The target is an N-acetyltransferase from Rhodobacterales: MKCQIDYADPTHPQITELLRQSHNLMDELFPDETNNYLEIEALLDKAVHFFAAQDINGKYVGCGAFVLFSDYAEIKSMFVDPNYRGKRIGDALLVHMLGTMADNSVPVVRLETGTLLKSALNLYRKHGFQYCDAFAHYTENNYSVFMEKKLII

The starting binder is a nanobody, numbered sequentially along its chain: EVQLLESGGGEVQPGGSLRLSCAASGFTFSNYGMHWYRQAPGKQREWVSTINVRGIPDYASSVKGRFTISRDNAKNTLYLQMSSLRAEDTAVYYCAKYHVDYEEPKLSLYWGQGTLVTVKP

The site centers on a target helix running from about Asp91 to Asn104. The binder's CDR3 lies along its largely nonpolar face, around Val95, Leu98 and Gly99, while CDR1 and CDR2 meet the polar residues Asp103, Asn104 and Ser105 at its end. All structures and binding effects here are computed, not measured. Each variant is compared with the baseline, the best design up to that point.

## Variant 1: L107N

Binder Leu107, in CDR3, rests against target Leu98 and Gly99. Swapping it for asparagine is predicted to weaken binding greatly, and no reliable pose emerges. Glycine leaves a shallow hollow on a helix, and a polar amide probably pays too much in lost hydration to fill it.

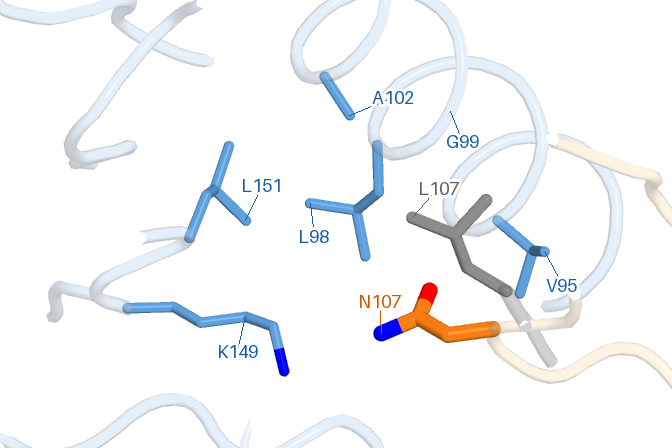
L107N, with the old side chain in gray, the new one in orange and target residues, including Leu98 and Gly99, in blue. Here and below, any dashes link polar atoms that lie close in one sampled model; some don't hold up in repeat predictions, and the text doesn't count them.

## Variant 2: N31D/G33V/N52G/L107V

Binder Asn31 grazes target Asp103, to which the Gly33 backbone hydrogen-bonds. Binder Asn52 touches target Asn104 and bonds to Ser105, while Leu107 covers the hollow. Predicted affinity decreases sharply. With no trustworthy pose, the loss cannot be assigned to any one swap.

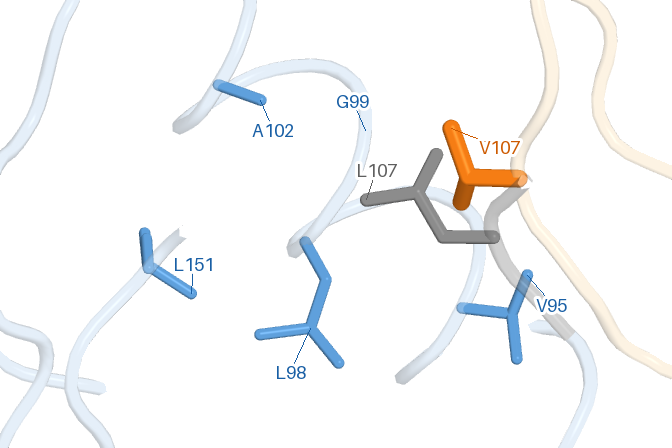
L107V beside target Val95, Leu98 and Gly99.

## Variant 3: Y32S/N52H/R54H/L107Y

Asn52 and Leu107 change again, along with binder Tyr32, which leans on target Asp103, and Arg54, which bonds to the backbone of target Asn104. The variant scores far below the baseline and cannot be placed reliably. Tyrosine may be too large for the hollow, though the other swaps could matter as much.

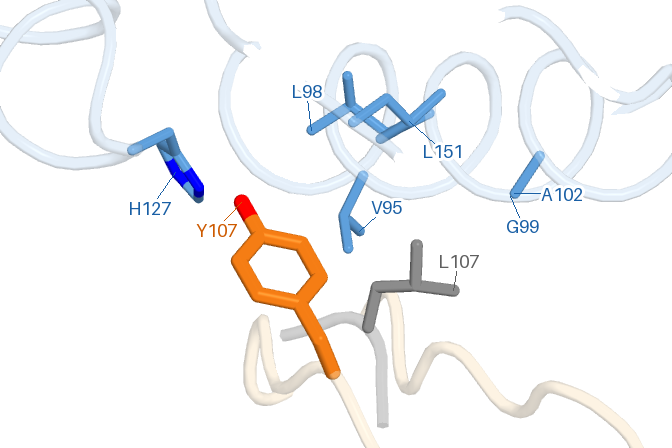
L107Y laid onto the earlier design's pose, near target Leu98, Gly99 and His127.

## Variant 4: V100Y

Binder Val100 makes a nonpolar contact with target Val95. Tyrosine here is expected to reduce affinity substantially. There is no dependable pose to inspect, but a large ring might crowd the helix and displace CDR3.

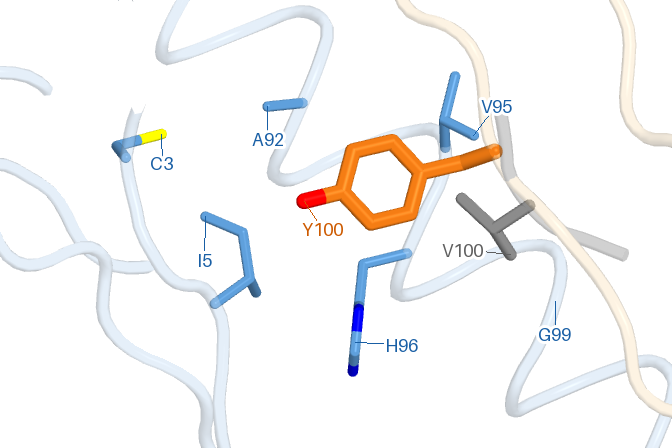
V100Y near target Ala92, Val95 and His96.

## Variant 5: Y102P

Binder Tyr102 lies against target Ala92, Val95 and His96, hydrogen-bonding to the histidine. With proline, predicted affinity decreases steeply and the binding mode becomes uncertain. Proline removes both ring and hydroxyl and restricts the backbone, any of which could be responsible.

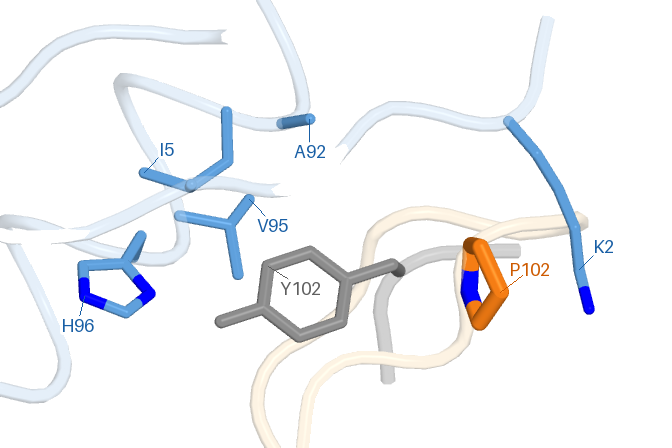
Y102P alongside target Ala92, Val95 and His96.

## Variant 6: K106E

Binder Lys106, in CDR3, only brushes target Val95. Reversing its charge is expected to enhance affinity, and this becomes the baseline.

Glu106 is just as peripheral. Elsewhere, binder His35 gains a hydrogen bond to target Asp103 and framework Trp47 settles against target Ser105 and Ile152, while binder Asn52 lets go of Asn104 and Ser105. The nanobody seems to shift slightly, but the local contact does not explain why.

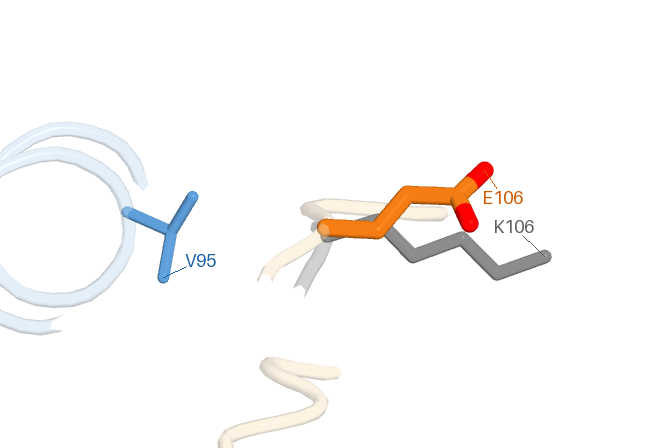
K106E next to target Val95.

## Variant 7: L107I

Binder Leu107 still covers target Leu98 and Gly99. Its isomer scores far below the baseline, without a credible pose. Since size and hydrophobicity hardly change, shape is the likely issue: isoleucine branches closer to the backbone and may not seat in the hollow.

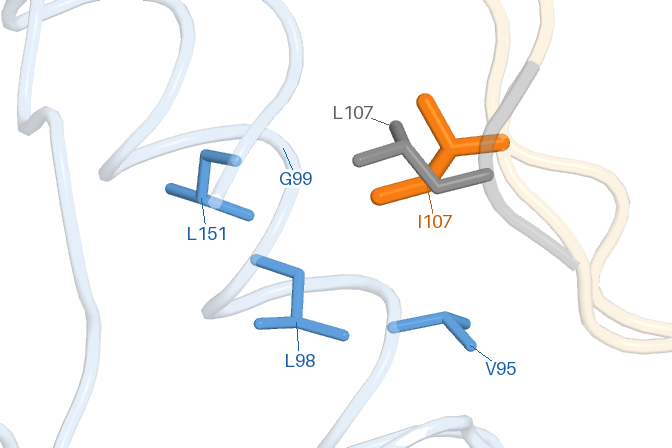
L107I facing target Leu98 and Gly99.

## Variant 8: G33K

Binder Gly33, in CDR1, hydrogen-bonds through its backbone to target Asp103. Lysine is predicted to weaken binding severely, and the placement is unresolved. That close backbone approach probably leaves little room for a long side chain.

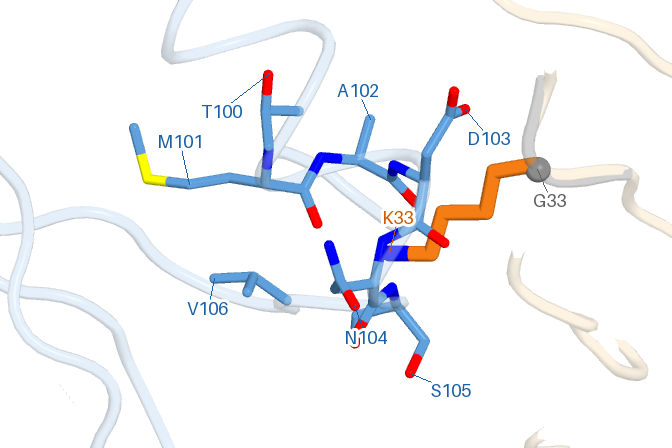
G33K laid onto the earlier design's pose, near target Ala102, Asp103 and Asn104.

## Variant 9: D58N

Binder Asp58, in CDR2, touches and hydrogen-bonds to target Ser105. Predicted affinity increases with asparagine, so the swap joins K106E in the baseline.

Asn58 keeps both interactions, and binder Asn52 regains contact with target Asn104. A neutral amide may suit this spot because it can bond to serine at a lower desolvation cost than a carboxylate.

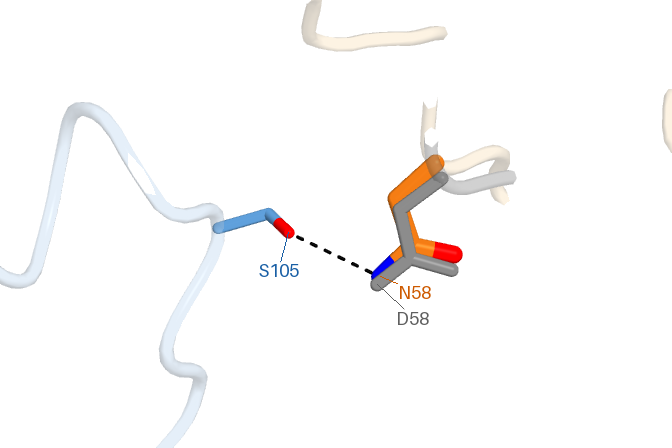
D58N beside target Ser105.

## Variant 10: V100L/Y102Q/E103Y/P105Y

In the baseline's CDR3, Val100 meets target Val95, and Tyr102 now sits against target Ile5 and His96. Binder Glu103 skims target Arg88, and Pro105 nestles against Arg88, Asp91 and Ala92. Replacing all four is expected to reduce affinity greatly. No convincing pose remains, plausibly because so much of the loop's fitted surface changes at once.

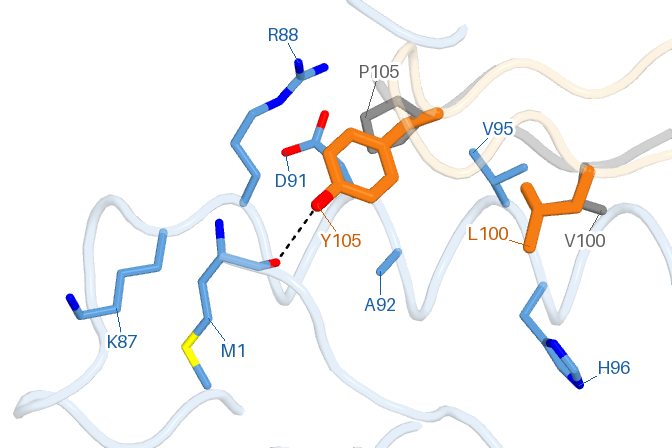
P105Y and V100L near target Arg88, Asp91, Ala92 and Val95.

## Variant 11: Y102D

This swap removes the binder ring that touches target Ile5 and the hydrogen bond to His96. The result scores far below the baseline.

Asp102 makes no lasting contact, probably being too short and too polar for this patch. CDR2 loosens too: Thr50 and Asn52 lose their packing against target Ser105 and Asn104, respectively, and Asn58 loses its bond to Ser105.

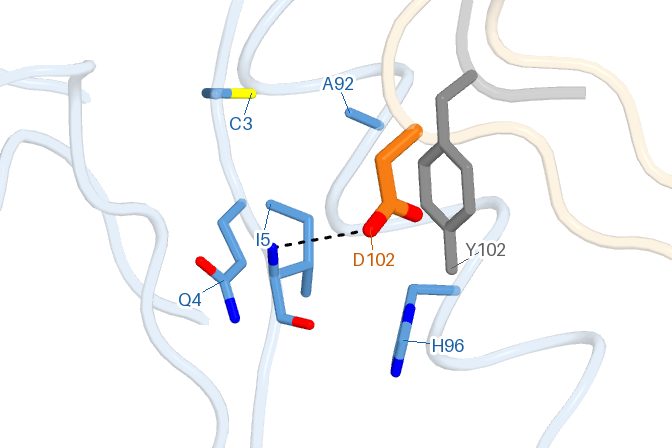
Y102D with target Ile5, Ala92 and His96.

## Variant 12: Y32R/T50R/Y98W/Y102L

Binder Tyr32 now only grazes target Asp103, Thr50 touches Ser105, Tyr98 touches Ala102, and Tyr102 engages Ile5 and His96. Together, the swaps are predicted to weaken binding greatly.

The new contacts look attractive: binder Arg32 forms a salt bridge with target Asp103, Arg50 reaches Ile153, Trp98 covers Ala102 and Ile152, and Leu102 meets Ile5 and Ala92. Binder Val53 also engages Asp103. However, the hydrogen bond to target His96 disappears, as do the binder's His35 bond to Asp103 and Trp47 contact with Ile152. These losses may outweigh the gains, though no swap is isolated.

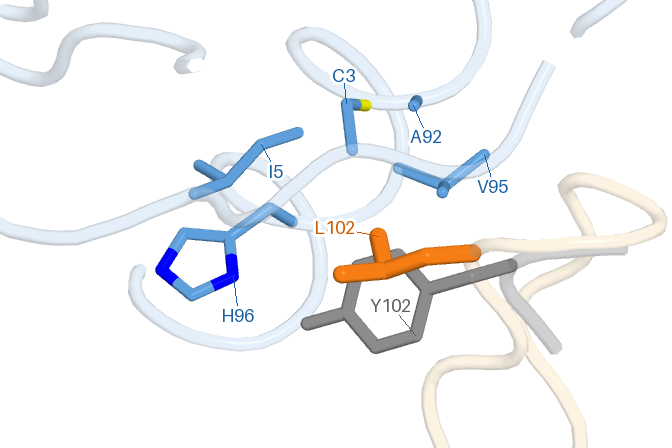
Y102L among target Ile5, Ala92 and His96.

## Variant 13: L107A

Alanine trims back the binder leucine lying over target Leu98 and Gly99. Predicted affinity decreases sharply, with no reliable pose. A methyl group presumably falls short of filling the hollow, consistent with a need for leucine's particular shape.

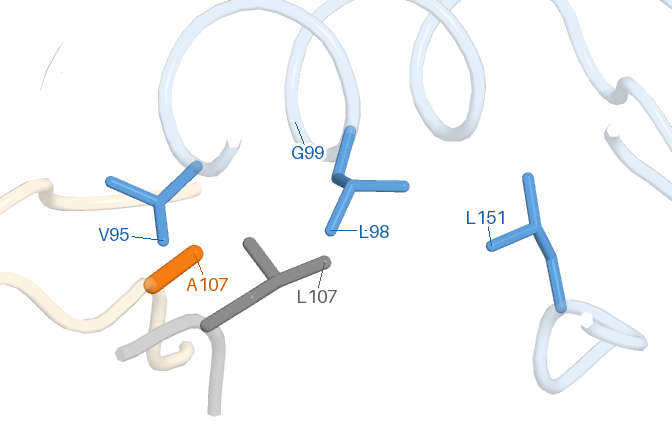
L107A opposite target Leu98 and Gly99.

## Variant 14: G33R

Arginine replaces the binder glycine whose backbone bonds to target Asp103. This is expected to reduce affinity greatly, and the complex is poorly defined. As with lysine, crowding likely outweighs any attraction to the aspartate.

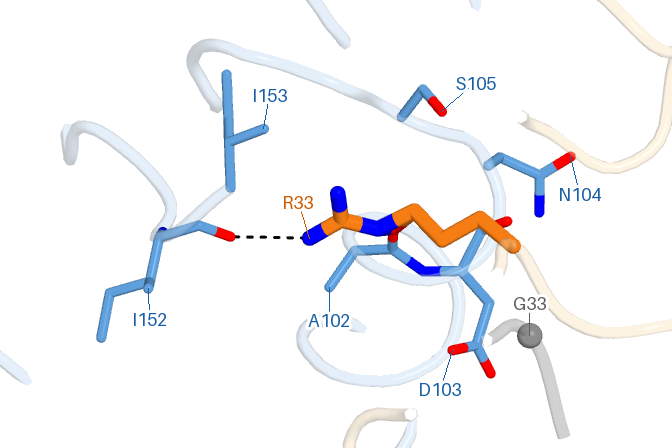
G33R near target Asp103, Asn104 and Ser105.

## Variant 15: F29I/N31S/S108T/L109I

Binder Phe29 and Asn31 in CDR1, and Ser108 and Leu109 in CDR3, have no persistent contact with the target. The variant scores above the baseline, and all four swaps carry forward.

The new residues also stay off the target, while binder His35 loses its bond to target Asp103 and Asn58 loses its packing against Ser105. Contacts therefore do not explain the gain. An effect on loop conformation is possible, but no single swap can be credited.

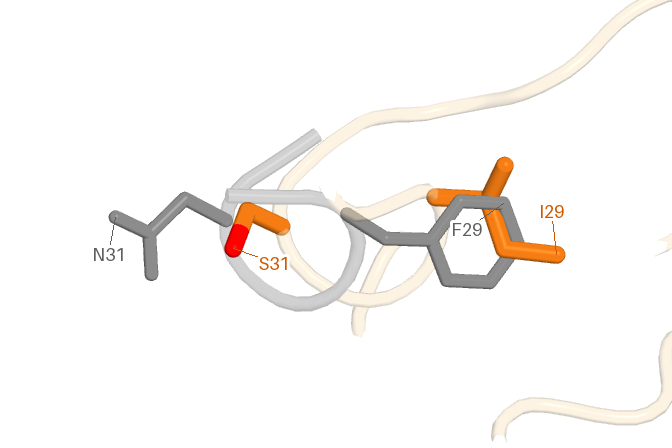
F29I and N31S, with no target residue close enough to draw.

## Variant 16: Y102D

In the updated baseline, binder Tyr102 still touches target Ile5 and bonds to His96. Aspartate is again predicted to weaken binding severely, this time leaving no dependable pose. The same outcome in two backgrounds supports a role for tyrosine's reach and hydrogen bond.

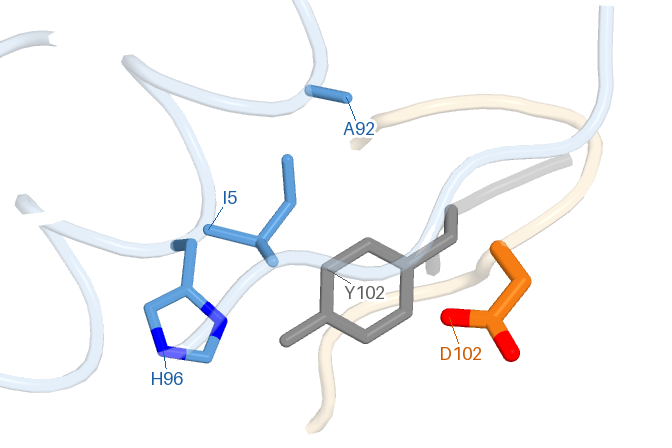
Y102D near target Ile5, Ala92 and His96.

## Variant 17: E106A

Binder Glu106 makes only glancing contact with target Val95. Predicted affinity is essentially unchanged with alanine, and the baseline keeps glutamate.

Ala106 brushes the same valine, and binder Pro105 loses contact with target Ala92. The earlier benefit of K106E may thus owe more to removing lysine than to adding a negative charge.

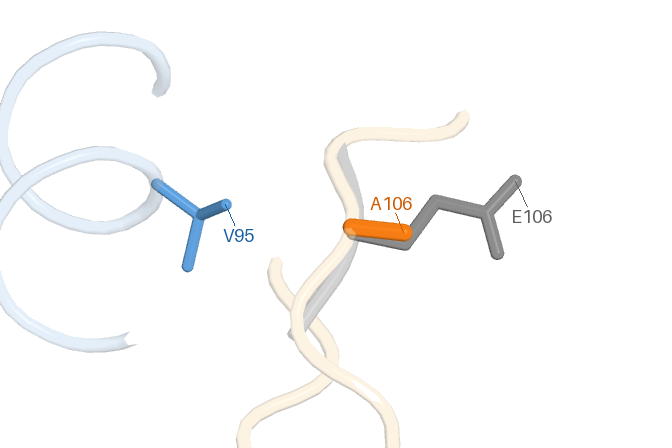
E106A beside target Val95.

## Variant 18: E103D

Binder Glu103 now forms a salt bridge with target Lys2. The shorter acid scores about level with the baseline, so glutamate stays. Aspartate preserves the bridge, probably because the flexible lysine accommodates either length.

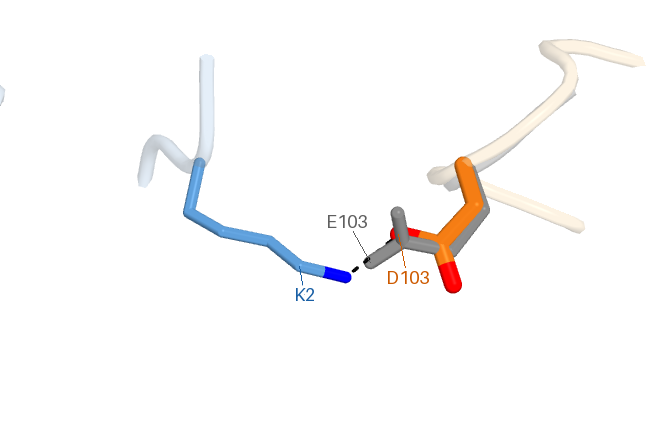
E103D with target Lys2.

## What the target wants

The best design carries F29I/N31S/D58N/K106E/S108T/L109I, has a confidently modelled interface, and is predicted to bind far more strongly than the start: EVQLLESGGGEVQPGGSLRLSCAASGFTISSYGMHWYRQAPGKQREWVSTINVRGIPNYASSVKGRFTISRDNAKNTLYLQMSSLRAEDTAVYYCAKYHVDYEEPELTIYWGQGTLVTVKP

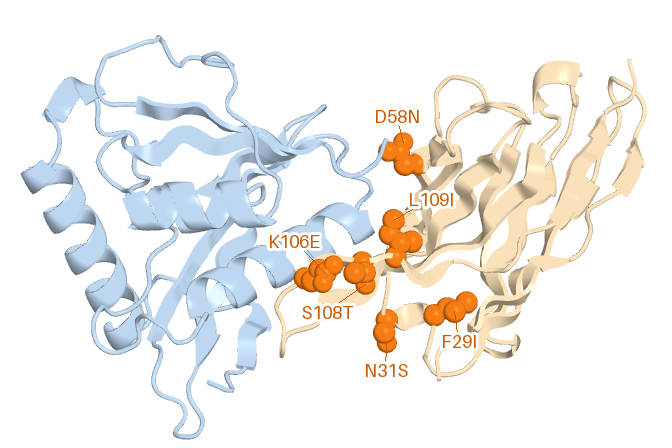
The final complex, with the target in pale blue, the binder in pale orange and side chains that differ from the start as orange spheres.

The predictions favor a closely fitted CDR3: leucine at 107 over target Leu98 and Gly99, a compact valine at 100 against Val95, and tyrosine at 102 reaching Ile5 and bonding to His96. Binder Pro105, Tyr98 and Trp47 extend this packing, although none is tested alone. At the edge, binder Glu103 and Glu104 pair with target Lys2 and Arg88, and either acid serves at 103.

At the helix's polar end, they favor glycine at binder position 33, whose backbone bonds to target Asp103, and neutral asparagine at 58 for target Ser105. Glutamate or alanine suits binder position 106, where lysine appears less favorable.

The swaps to avoid are long basic side chains at 33, a bulky ring at 100, proline or aspartate at 102, and even conservative replacements at 107. The predicted gains come from changes around these anchors that leave the anchors themselves intact.